Target, an XRE family transcriptional regulator from Bacillota (possibly a single domain of it): MIFDFGYRLRELRENKDLTQTQVAKRLNLSKTTISGYENNIKTPSLDVLVKLSILYGVSSDYILGLENRKLLQIDGLTMNQEEILKMILGEFRSMNKKAPAADK

Starting nanobody (VHH): EVQLLESGGGEVQPGGSLRLSCAASGFTISNEWMSWYRQAPGKQREWVSEIVRGDYTFYAESVKGRFTISRDNAKNTLYLQMSSLRAEDTAVYYCAKESGGPYTKSKIHWGQGTLVTVKP

This is the structural model for those sequences.
């Protein structure tokens, strides 16, 4: 299975409303290098992968397609607030697995 | 409601130092994507620095080695320590917070700005 690494990077950049040039300047790389990653022409080094994960605020596993889950940063929440979030997420996931009522 | 209030601007001689503050309310500043921008008279607003999750920092080439972005999570405040100031650093400085990402389109919340004037 081939994961579209370049598309994943483009999506993350566009969600941040950054141009390829702006990303390149932040990472001290060329625009051509960023374009190469996003078009699957070049593979970033491990160092660059770490910088991309930091810049975009996602895990390196998400960038690599090894984790298809979206993640929330929960730093700063109390343990009670985390439990409430877990319960809410559980409810939404249960609702999403069920067919819409209109199909029954 | 997100609110950002900058302070610490003023007049300073070339080579001098200033520390800008951005008091945040309506959210917890820790691990948020926070930035400083500036707008000189007659110019477009330009990015200066940012601090992201894990307190990693990024700087525009024009300010590297002279400016330091940081935050104090206990005070819910973002800082920009400016040193070796030059005339070209004269601008209105804006604090900014990004929200809504990274898995969907993000939005930027802006502060009101604080004026920094570096006099000859």

The site was largely helical, with the target's basic K16 and R26 beside a hydrophobic patch at I54 and L55. Binder W33, Y56 and F58 covered this patch, binder W47 and E50 met target R26, and CDR3 ran along target E14 to K16. All structures and binding outcomes here were computed by a model, not measured. Numbering is sequential along each chain and follows no antibody scheme.

Round 1 tested R53H in CDR2, which left predicted binding about unchanged. The arginine had rested against target G57 and Q73 and hydrogen-bonded to the G57 backbone, whereas histidine only grazed Q73. Those contacts therefore seemed to contribute little. The starting sequence remained the working design.

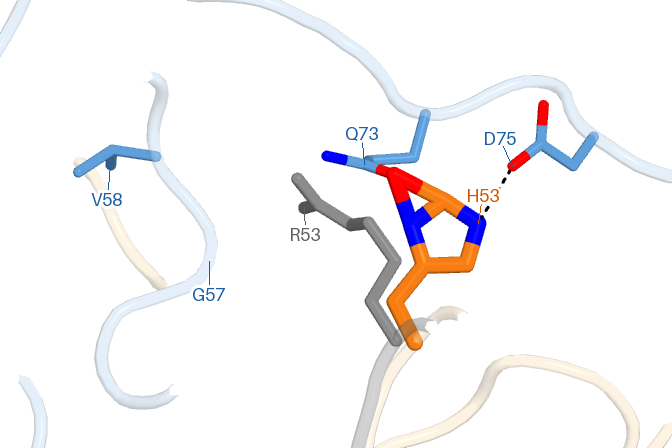
R53H is shown with target G57, V58, Q73 and D75, the old side chain in gray, the new in orange and target residues in blue. These views use one predicted model apiece and draw its polar contacts as dashes; only those that persist from model to model count as bonds in the text.

In round 2, the CDR2 replacement V52Y underperformed in silico and was dropped. Valine had only brushed target I54, while tyrosine lay against both I54 and L55. The added contact did not explain the result, although the ring may have been difficult to accommodate among the neighboring aromatic residues.

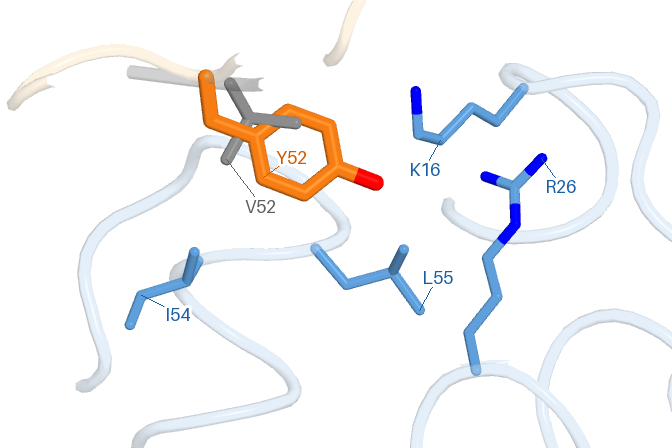
V52Y is shown with target K16, R26, I54 and L55.

Round 3 introduced E98Q in CDR3, which was predicted to strengthen binding and entered the working design. Glutamine stayed against target K16 but exchanged the salt bridge for a hydrogen bond to its backbone. Binder Y37 also gained a hydrogen bond to target R26, and binder P102 reached target G57. Unlike a carboxylate, an amide can donate to a backbone carbonyl, which may have suited this spot better.

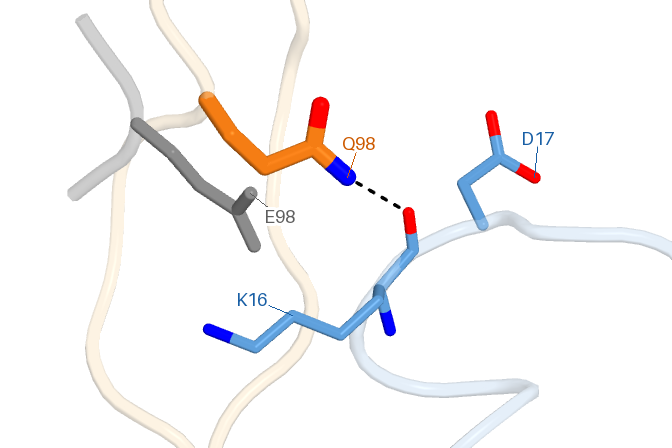
E98Q appears beside target K16 and D17.

Round 4 combined V52W/G101Y/P102Y/K105Q, a set computed to be strongly unfavorable and not kept. It replaced the CDR3 residues that hydrogen-bonded to target N15 (binder P102) and the target E14 backbone (binder K105), and put large rings where compact residues had been. The variant could not be placed reliably on the target. Crowding was plausible, but no single replacement could be blamed.

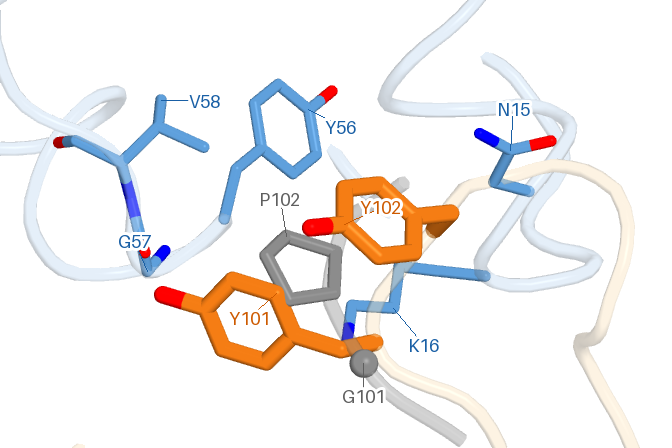
P102Y and G101Y are overlaid on the earlier pose, with target N15, K16, Y56, G57 and V58.

S99P, in CDR3, was predicted to weaken binding in round 5 and was set aside. Serine had made no stable contact, whereas proline lay against target K16 and formed a backbone hydrogen bond to it. However, binder Q98 lost its bond to the target K16 backbone, binder S106 lost its backbone pairing with target N15, and binder P102 left target G57. In this loop, the losses apparently outweighed the gain.

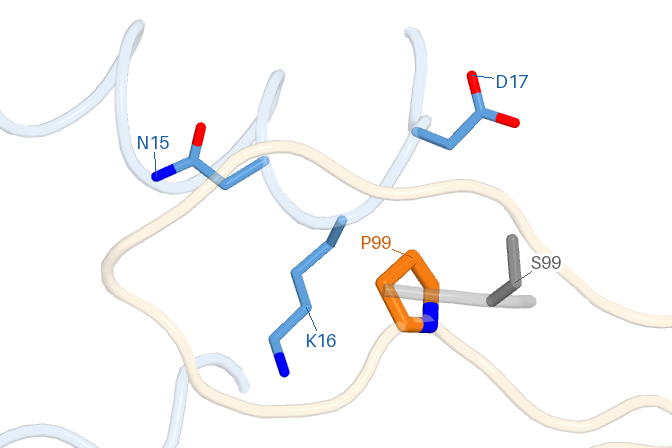
S99P is shown with target N15, K16 and D17.

In round 6, T104A was computed to be roughly neutral and was not adopted. Both threonine and alanine at this CDR3 position only skimmed target N15, suggesting little role for the hydroxyl. Binder F58 lost contact with target R26 at no evident cost.

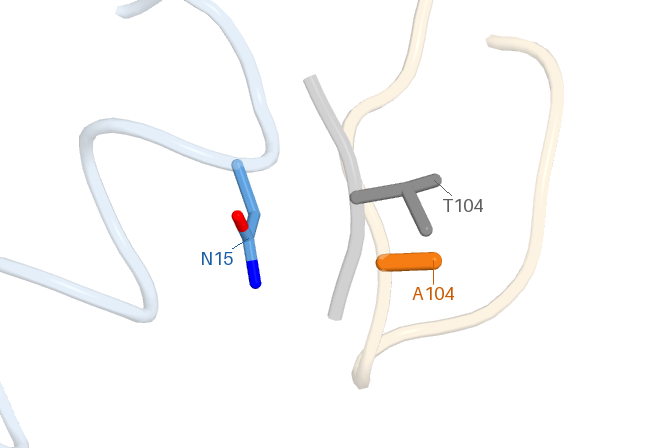
T104A appears beside target N15.

Round 7 tested I108L, late in CDR3, which performed about like the working design in silico and was not kept. Neither hydrophobic side chain engaged the target consistently. A backbone hydrogen bond appeared between binder G101 and target K16 as one between binder P102 and target N15 disappeared, perhaps an even exchange.

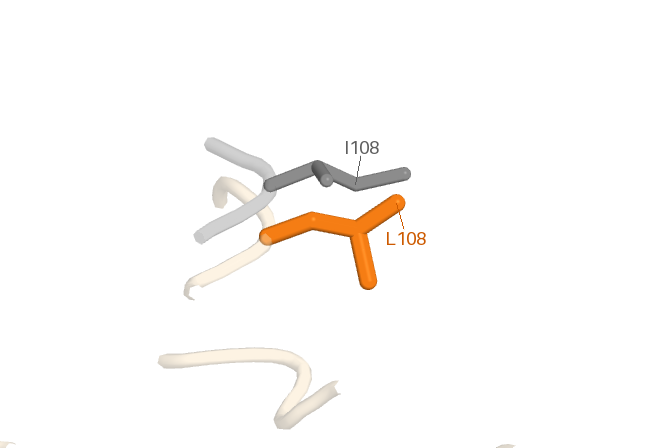
I108L is shown with no target residue close enough to draw.

In round 8, E50K/V52L/Y56S/P102R underperformed by a wide margin in silico and was discarded. No dependable binding geometry emerged. Binder E50 had formed a salt bridge with target R26, so lysine there might have been repelled. The set also removed the binder ring lying on target I54 and the proline against target G57 and V58, leaving the cause unresolved.

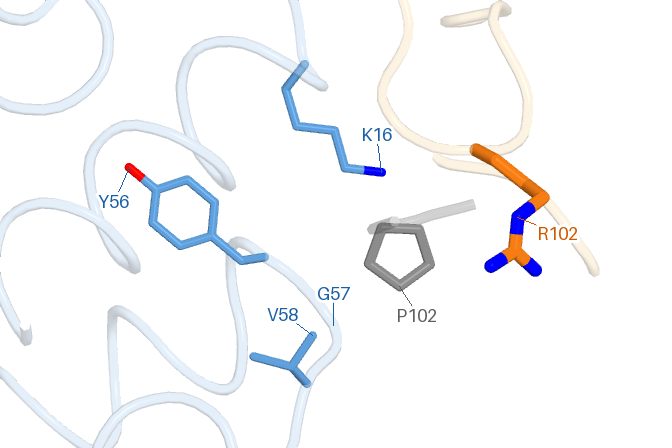
P102R is overlaid on the earlier pose, with target K16, Y56, G57 and V58.

Round 9 made the single replacement P102N, which was computed to be unfavorable. Asparagine hydrogen-bonded to target K16 and the G57 backbone, but gave up proline's contact with target V58 and its backbone bond to target N15. The new polar bonds apparently did not compensate for a ring that both packs and restrains the loop. Proline was retained.

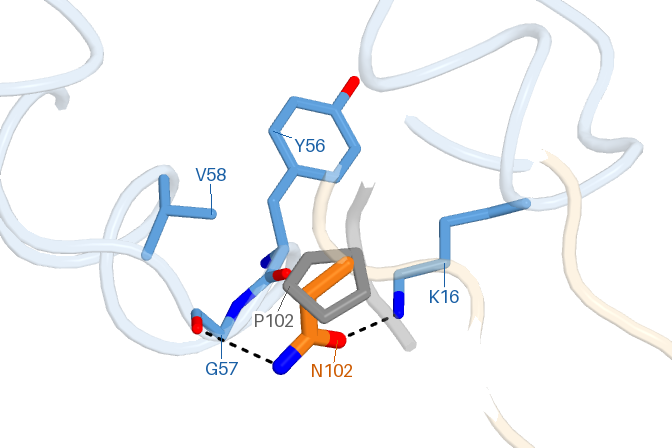
P102N is shown with target K16, Y56, G57 and V58.

In round 10, E50D/S99P/Y103F/K105T outperformed the working design in silico and took its place. The shorter D50 kept the salt bridge to target R26, while P99 lay against target K16 and D17 and bonded to K16 through its backbone. Binder position 103 left target V58 and Y62, and position 105 left target E14. Binder Q98 and P102 also lost hydrogen bonds, and binder F58 parted from target R26. CDR3 seemed to have settled differently, but this round could not apportion the credit.

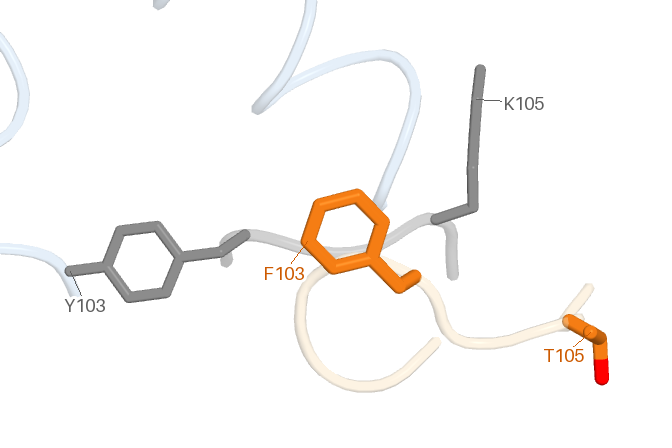
Y103F and K105T are shown with the old binder overlaid on the new pose and no target residue close enough to draw.

Round 11 tested D50A/Y56M/P102G/I108P, which was predicted to weaken binding greatly and was rejected. The complex could not be modelled with confidence. Alanine could not preserve the salt bridge to target R26, methionine replaced the ring on target I54, and the other replacements altered backbone freedom in CDR3 near target N15 and D17. Any of these could have contributed.

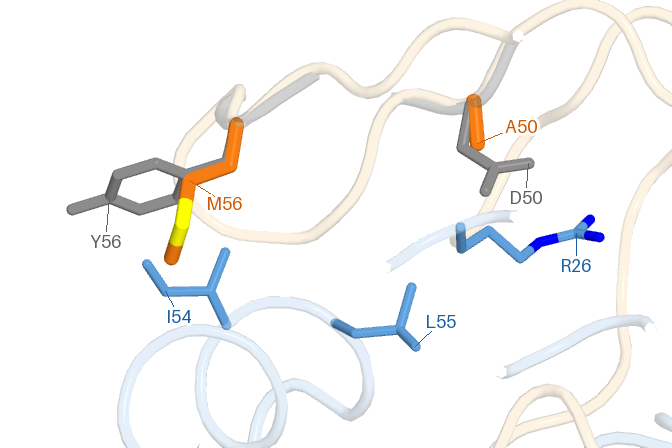
Y56M and D50A are overlaid on the earlier pose, with target R26, I54 and L55.

F58N alone was computed to be strongly unfavorable in round 12. This CDR2 phenylalanine had covered target I54 and L55, and with a small polar amide in its place the nanobody had no reliable position. Burial of the hydrophobic patch thus appeared central to the interface, and binder F58 was kept.

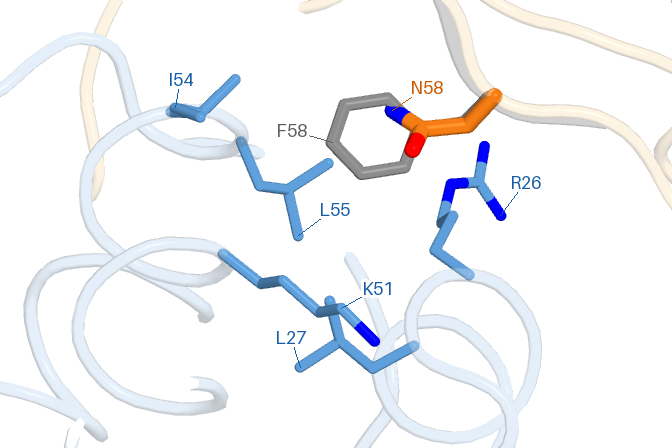
F58N is overlaid on the earlier pose, with target R26, L27, K51, I54 and L55.

In round 13, D50Q/R53S/Y56F/P102L underperformed severely in silico and was not carried forward. The original residues had contacted target R26, G57, I54 and, faintly, N15, respectively, while the variant's placement was too uncertain to interpret. As in rounds 8 and 11, the acid at binder position 50 was gone. That pattern was only suggestive, since all three sets also changed binder Y56 and P102.

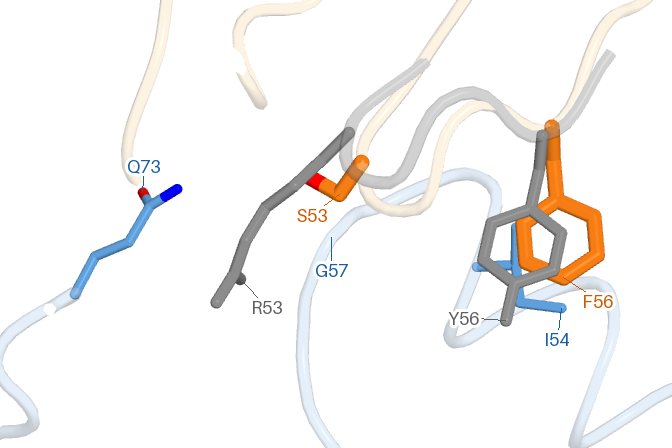
R53S and Y56F are shown with target I54, G57 and Q73.

Round 14 tested the reversion P99S, which was predicted to weaken binding. Serine only grazed target K16, losing proline's backbone hydrogen bond to it and the packing against target K16 and D17. Proline stayed in the working design. Its value evidently depended on the accompanying replacements, because the same residue had been unfavorable in round 5.

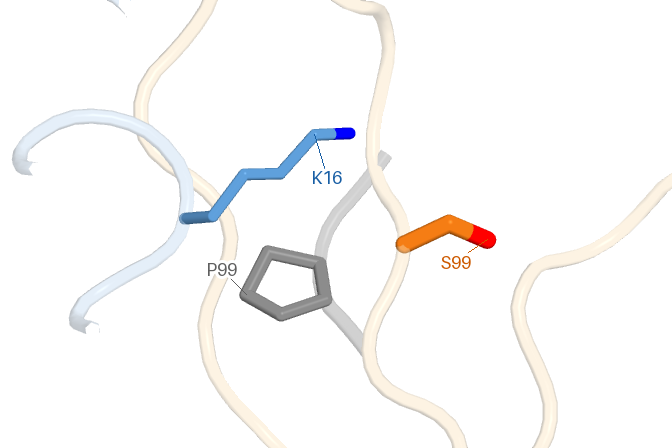
P99S is shown with target K16, the old binder overlaid on the new pose.

In round 15, I108R was computed to be favorable and joined the working design. Isoleucine had scarcely reached target D17. Arginine formed a salt bridge with it and hydrogen-bonded to the backbones of target K16 and D17, although binder P99 lost its D17 contact. A long, cationic hydrogen-bond donor probably suited this acidic loop in a way that isoleucine, or the leucine tested earlier, could not.

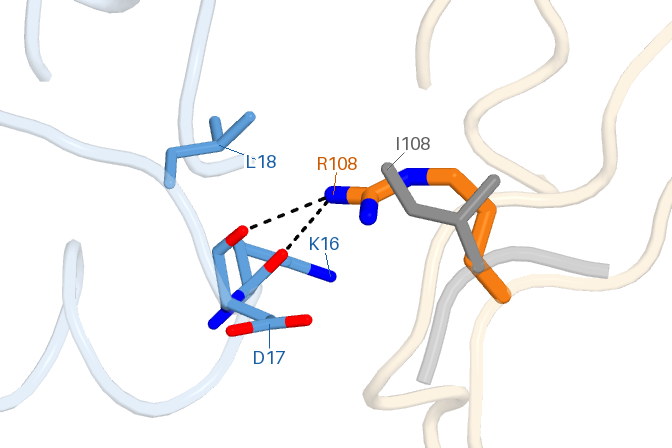
I108R appears beside target K16, D17 and L18.

G100M underperformed in silico in round 16, so glycine was retained. This CDR3 residue had lightly touched target N15 and K16. Methionine found no lasting contact, and neighboring binder P99 lost its backbone bond to target K16. Glycine may have allowed a loop shape that held the proline in place.

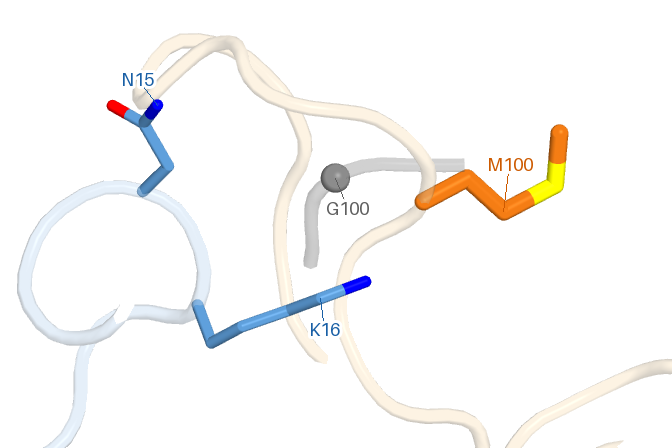
G100M is shown with target N15 and K16.

Round 17 reversed a charge with R108E, which was predicted to weaken binding and was dropped. Glutamate lost both the salt bridge to target D17 and the bonds to the target backbone, and a new contact between binder P102 and target L12 did not make up for them. The result supported a preference for a positive donor opposite the target's aspartate.

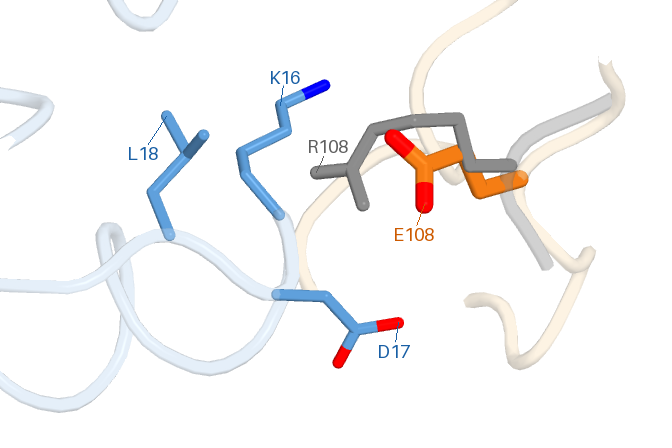
R108E appears beside target K16, D17 and L18.

Round 18 restored starting residues through D50E/Q98E/P99S/R108I, which was computed to be strongly unfavorable and was not adopted. E50 still paired with target R26, but binder positions 99 and 108 let go of target K16 and D17, and binder E98 only brushed K16. The nanobody shifted, bringing its P102 and F103 onto target V58 and drawing its V52 off target I54. The loss agreed with rounds 14 and 15, although the individual effects were not separated.

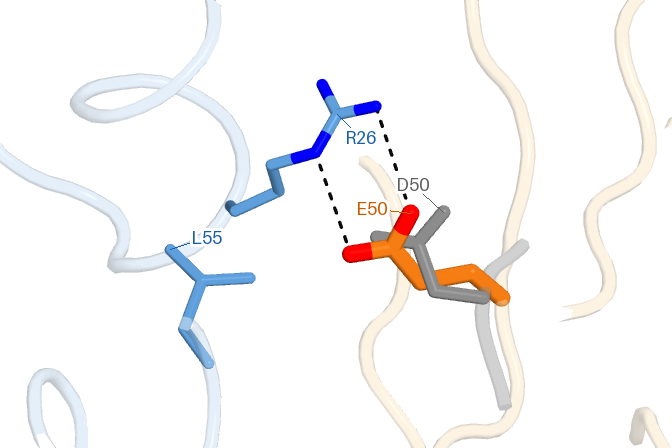
D50E is shown with target R26 and L55.

The best design overall came from round 15 and carried E50D/E98Q/S99P/Y103F/K105T/I108R. It far outperformed the starting nanobody in silico, and its interface was predicted with confidence.

Final sequence: EVQLLESGGGEVQPGGSLRLSCAASGFTISNEWMSWYRQAPGKQREWVSDIVRGDYTFYAESVKGRFTISRDNAKNTLYLQMSSLRAEDTAVYYCAKQPGGPFTTSKRHWGQGTLVTVKP

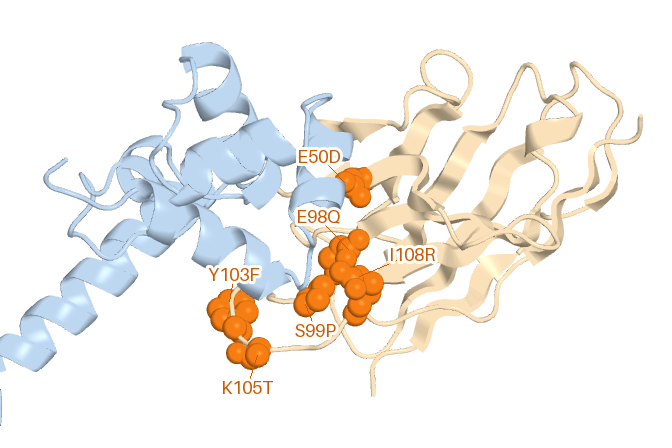
The whole final complex is shown with the target in pale blue, the binder in pale orange and side chains that differ from the start as orange spheres.

Overall, the predictions favored hydrophobic cover over target I54 and L55, flanked by complementary charges. Binder F58 had the clearest support on that patch, with W33, Y56 and a compact V52 alongside. Target R26 was held by an acid at binder position 50, together with framework Y37 and W47, although aspartate was never compared with glutamate in isolation. At target K16 and D17, the preferred binder residues were arginine at 108, proline at 99 in the final loop context, and glycine at 100. Glutamine was favored over glutamate at binder position 98, though its early hydrogen bond did not persist, and positions 53 and 104 tolerated the single replacements tested.

The predictions disfavored a small polar residue at binder position 58, an aromatic ring at 52, a long side chain at 100 and an acid at 108. They also went against asparagine at 102 and every set that removed the acid at 50 while altering 56 and 102. Added contacts alone did not ensure better predicted binding: the favored binder kept the hydrophobic patch covered, paired with target R26 and D17, and hydrogen-bonded to the target backbone around K16.